# Design review: a minibinder against an immunity protein 63 domain

The target was a bacterial immunity protein 63 domain-containing protein, and the sequence used may represent one domain of it.

Target sequence: MNALQKRLAQIGTEPHENGLCDGIVYEDTEDQCYWIYNHYSYCEWLKHYMMHYAGLSREEATEKLAQNSLFATPPKDIEALFCITHELTYHNAMEIAKGDMYWKDGTPSDTNGFQEEHDVWYRQTKEKYHLNEEYEILSFEEILKLN

The starting binder, 92 residues long: MTKEELASFLEEIIDKIEKKDPDMSFLRDAIEDDEFHDSLGRLIKDNEFLQAILTKKYFEYLAGVLNQSESEQRKSVYFLKMLVRKVLALPN

The site combined a helical stretch of the target, from Ile78 to His86, with strands bearing Cys33, Trp35, Tyr135 and Ile137. It also took in the acidic Asp28, Glu30 and Asp31, and loops around Leu88 and Asn112. The binder approached mainly with helices 4, 5 and 6. All structures and outcomes here were predicted rather than measured, and real binding may differ.

## Helix 5 and the target's loops

K57R was predicted to be favorable for binding relative to the start, and became the current lead. Arginine kept the lysine's salt bridge to target Glu87 and its hydrogen bond to the Ser109 backbone. It also hydrogen-bonded to His91 and reached Trp103, suggesting that the broad, flat guanidinium group suited this partly aromatic site.

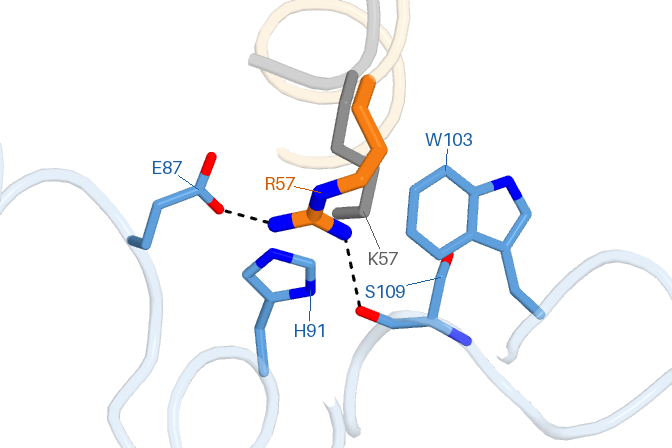
K57R, with the old side chain gray, the new one orange, and target Glu87, His91, Trp103 and Ser109 blue. The close-ups each come from a single predicted structure, whose polar contacts are dashed; some don't hold up in repeat predictions, and the text doesn't count them.

## Helices 4 and 6 across the strands and helical face

The Y78D mutant looked like a far worse binder than the current lead in the prediction. Binder Tyr78 had lain against target Cys33 and Ile137, whereas aspartate reached only Ile137, and nearby binder residues lost contacts too. A short, charged side chain probably covered this nonpolar patch poorly.

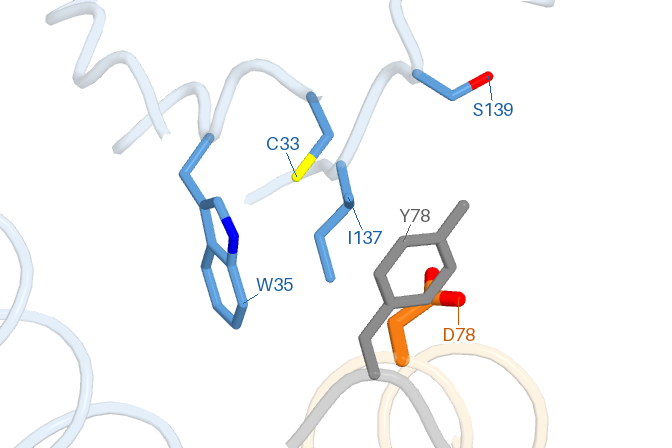
Y78D beside target Cys33, Trp35 and Ile137.

F49W/R74W was predicted to underperform the current lead by a wide margin. Binder Trp49 gained a hydrogen bond to the target's Glu79 backbone but lost contact with Phe82. Binder Trp74 rested on target Ile137, giving up arginine's backbone hydrogen bond there and its salt bridge to Glu142. Either substitution could have been responsible.

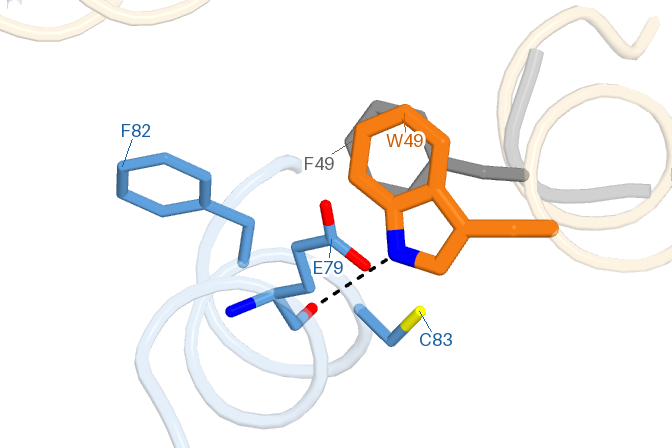
F49W with target Glu79, Phe82 and Cys83.

The computed effect of G64S/M82F was favorable, and both substitutions were carried forward. Binder Met82 had touched only target Phe82, while the new ring also met Ile78 and Glu79. Binder Ser64 only grazed target Asn112, losing glycine's backbone hydrogen bond. Broader packing by the ring was a plausible cause, though the pairing left this unproven.

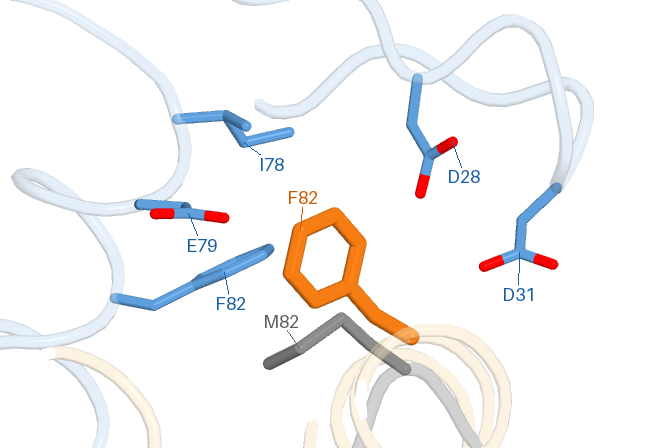
M82F near target Ile78, Glu79 and Phe82.

As modelled, R74F/Y78F looked like a worse binder than the current lead. Binder Phe78 retained tyrosine's contacts with target Cys33, Trp35 and Ile137. Binder Phe74 could neither pair with target Glu142 nor hydrogen-bond to the Ile137 backbone, making it the likelier source of the loss.

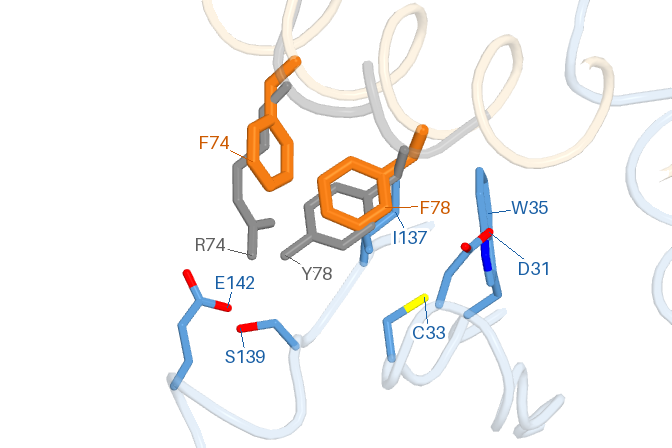
R74F/Y78F with target Cys33, Trp35, Ile137 and Glu142.

## The acidic loops

R57S/Y61I matched the current lead in predicted binding and was not kept. Binder Ser57 held only a hydrogen bond to target Glu87, losing His91 and Ser109. Binder Ile61 preserved tyrosine's contact with target Leu88 and added Glu87, which may have compensated.

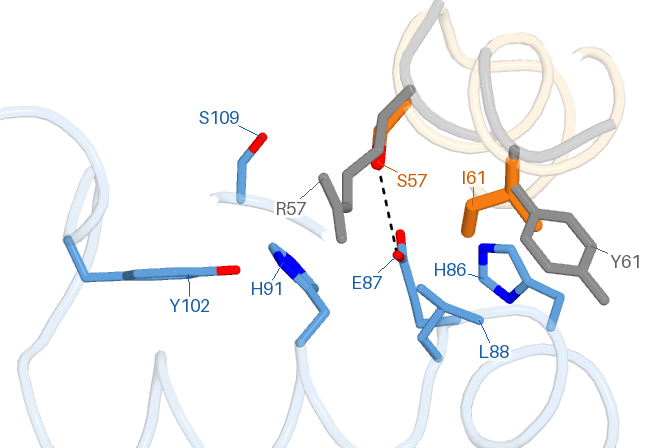
R57S/Y61I among target Glu87, Leu88, His91 and Ser109.

E72Y/R85K was predicted to be neutral for binding and was set aside. Binder position 72 only brushed the target with either side chain. Binder Lys85 kept arginine's salt bridge to target Asp31 but not those to Asp28 and Glu30, so the full network appeared dispensable.

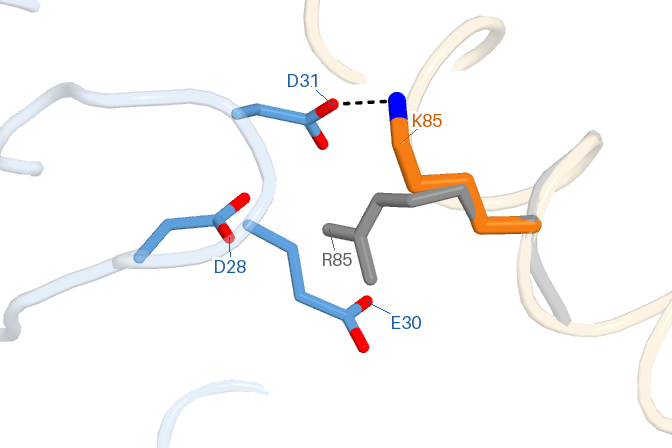
R85K facing target Asp28, Glu30 and Asp31.

## The surface around target Trp35 and Phe82

The R74K/F79I mutant looked like a better binder in the prediction and became the current lead. Binder Ile79 contacted target Trp35, Phe82 and His86, as phenylalanine had, while binder Lys74 gave up arginine's bonds to target Ile137 and Glu142. Elsewhere, binder Ile53 gained contact with target Phe82. The smaller side chain at 79 may have let the helices settle differently, but the contacts did not clearly explain the gain.

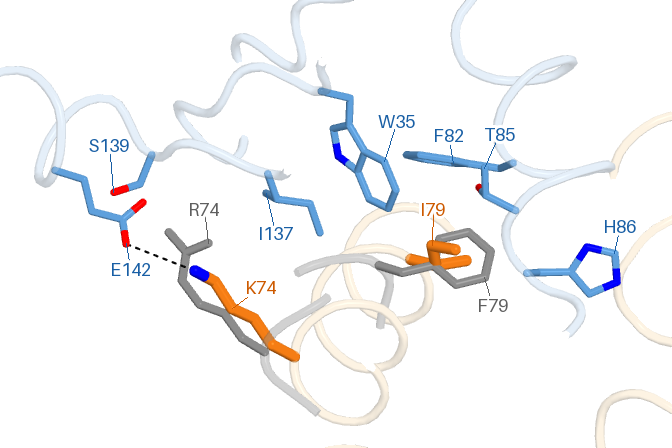
R74K/F79I with target Trp35, Phe82, His86, Ile137 and Glu142.

A52G/Y78E was computed to match the current lead, which stayed in place. Binder position 52 made little contact before or after. Binder Glu78 lost target Cys33 and approached the like-charged Asp31, yet lay against Trp35 and Ile137. Its extra length may explain why it was tolerated where aspartate, in an earlier lead, was not.

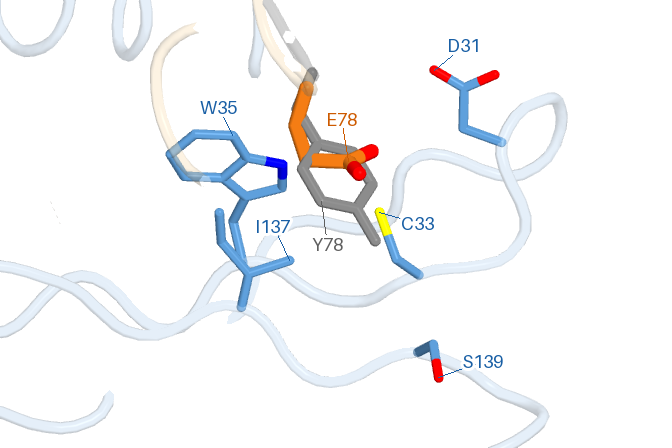
Y78E near target Asp31, Cys33, Trp35 and Ile137.

The predicted effect of F49K/R85Y was unfavorable. Binder Lys49 touched target Ala80 in place of Phe82, and binder Tyr85 stayed against target Glu30 and Asp31 without any of arginine's salt bridges. Aromatic packing and charge pairing were lost together, so their costs could not be separated.

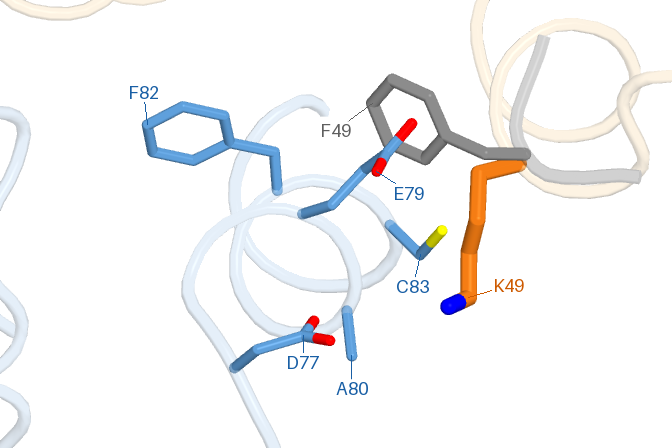
F49K beside target Glu79, Ala80, Phe82 and Cys83.

S64G/I79R looked neither better nor worse than the current lead when modelled, and was not adopted. Binder Gly64, like serine, only skimmed target Asn112. Binder Arg79 kept isoleucine's contacts with target Trp35, Phe82 and His86, probably through its long aliphatic stem. It also hydrogen-bonded to target Tyr135, while binder Glu72 lost its own bond to that residue.

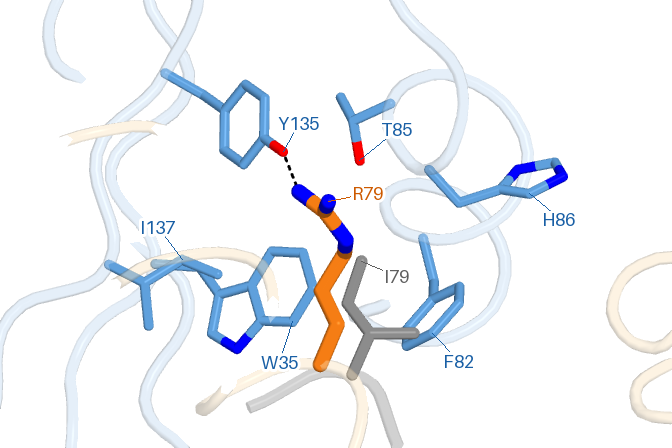
I79R among target Trp35, Phe82, His86 and Tyr135.

## Target His91, the strands and the helical face

R57Y/Y78W came out level with the current lead in predicted binding and was not retained. Binder Tyr57 lacked the salt bridge to target Glu87 but reproduced arginine's interactions with His91, Trp103 and Ser109. Binder Trp78 extended tyrosine's footprint to target Asp31 and Ser139, with no net benefit for the pair.

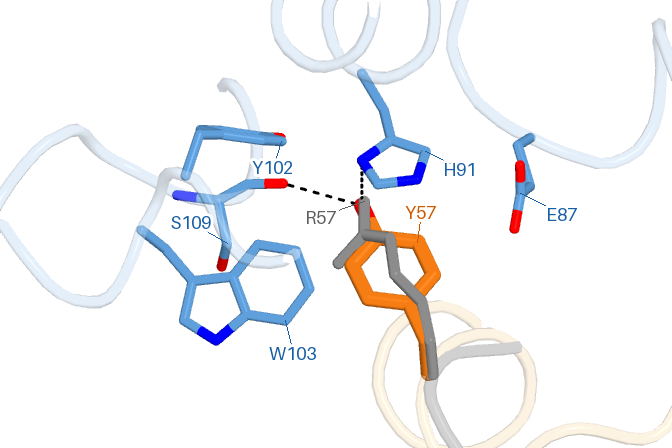
R57Y with target Glu87, His91, Trp103 and Ser109.

F49H/F82M was computed to be unfavorable for binding. Binder His49 hydrogen-bonded to target Glu79 but no longer reached Phe82, and restoring methionine at binder position 82 removed that position's contacts with target Ile78 and Glu79. Both substitutions thinned the packing on the same helix, which probably accounted for the decline.

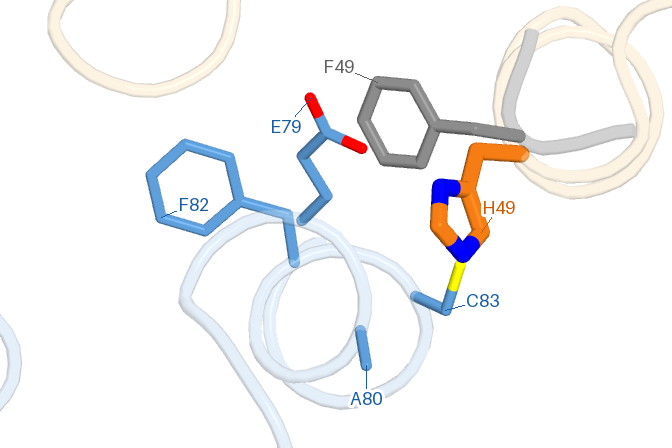
F49H beside target Glu79, Phe82 and Cys83.

In the prediction, N67Q/Y78F seemed no better or worse a binder than the current lead, which was kept. Binder Gln67 sat more fully against target Asn112 than asparagine had, and binder Phe78 preserved the contacts with target Cys33 and Ile137. The tyrosine hydroxyl thus appeared unnecessary, adding to the suspicion that R74F had caused the earlier R74F/Y78F loss.

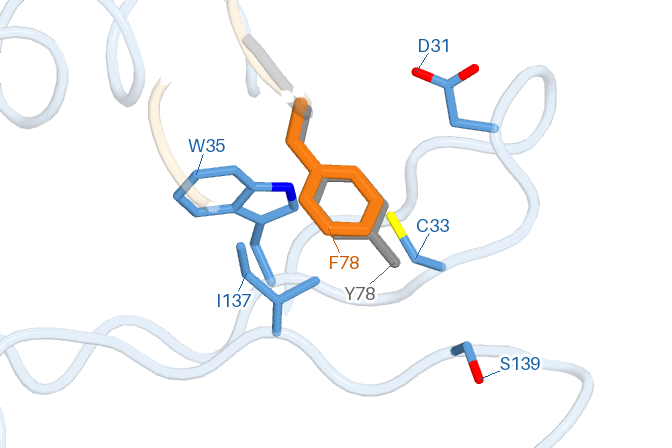
Y78F near target Cys33, Trp35 and Ile137.

F82Y was predicted to match the current lead and was not taken forward. The binder's ring still covered target Ile78, Glu79 and Phe82, and added a hydrogen bond to Glu79. That bond may only have repaid the cost of stripping water from the polar groups.

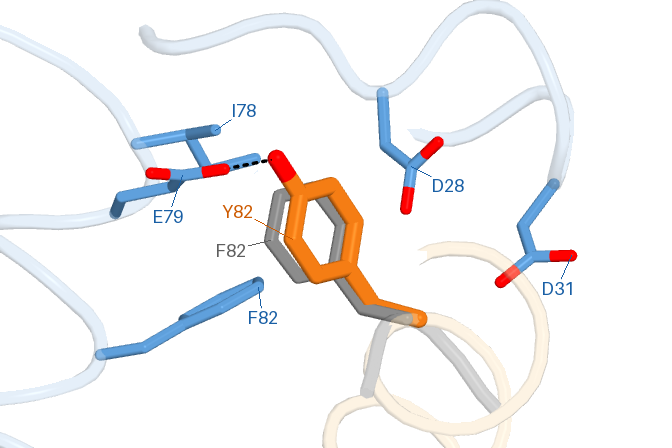
F82Y with target Ile78, Glu79 and Phe82.

The modelled effect of I53E/F82I was strongly unfavorable. Binder Glu53 kept target His86 but lost Phe82, bringing a charge to a previously hydrophobic contact. Binder Ile82 still touched target Phe82 but exchanged Ile78 and Glu79 for Asp31 and Trp35. Binder Phe49 also lost target Cys83, suggesting a looser fit along the helical face.

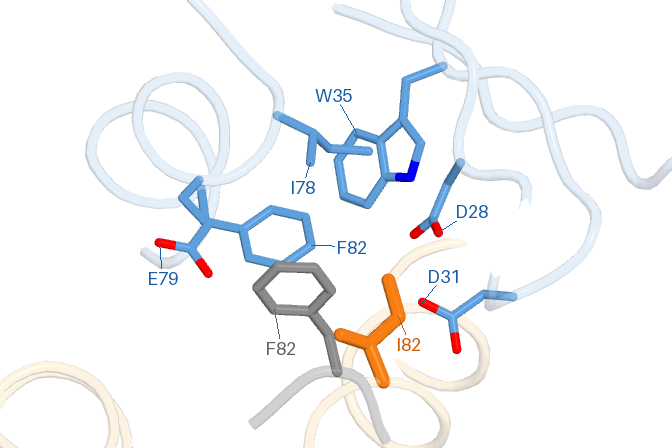
F82I among target Asp31, Trp35, Ile78, Glu79 and Phe82.

## The loop between helices 5 and 6

A52N/Q68R looked about equal to the current lead in predicted binding and was left out. Binder Asn52, like alanine, made only glancing contact with target Cys83 and His86. Binder Arg68 kept glutamine's contact with target Leu88 and its hydrogen bonds to Thr111, Asn112 and Gln115, so either long polar side chain seemed to serve.

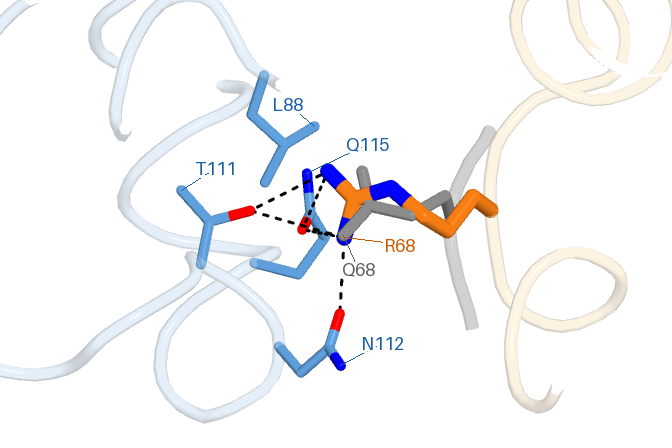
Q68R with target Leu88, Thr111, Asn112 and Gln115.

## The interface as a whole

The best design of the series carried K57R/G64S/R74K/F79I/M82F. It was predicted to bind far better than the start, and its interface was modelled with confidence.

Final sequence: MTKEELASFLEEIIDKIEKKDPDMSFLRDAIEDDEFHDSLGRLIKDNEFLQAILTKRYFEYLASVLNQSESEQKKSVYILKFLVRKVLALPN

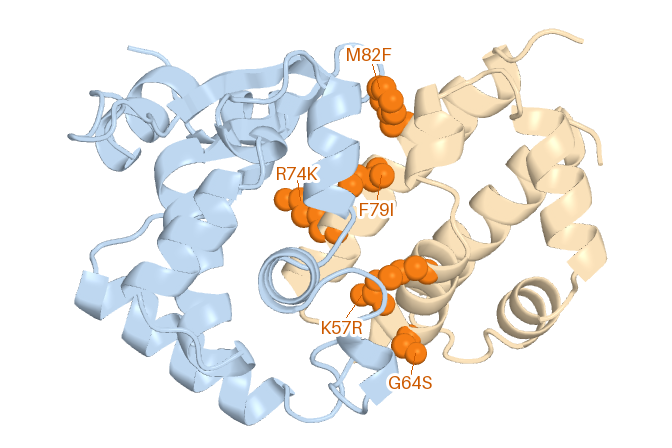
The final complex, with the target pale blue, the binder pale orange and side chains that differ from the start as orange spheres.

The predictions favored hydrophobic cover around target Phe82, supplied by binder Phe49, Ile53, Ile79 and a phenylalanine or tyrosine at 82. Arginine was also tolerated at 79. Every mutant that replaced binder Phe49 or Ile53 lost that position's contact with target Phe82 and fared worse, although each carried a second substitution. Binder position 78 appeared to need enough reach to cover the strands near target Ile137, which aromatic rings and even glutamate provided.

Around this core, the predictions favored arginine over lysine at binder position 57, and accepted a long hydrogen-bond donor at 68 and either arginine or lysine at 85. The binder's Tyr58 against target His86, Lys75 on the target backbone at Thr85 and His86, and Lys86 paired with target Glu79 also supported the interface but were never varied. The clearest thing to avoid was aspartate at binder position 78. On the weaker evidence of paired substitutions, the predictions also disfavored replacing Phe49, an acid at 53, aromatics at 74, methionine or isoleucine at 82, and tyrosine at 85.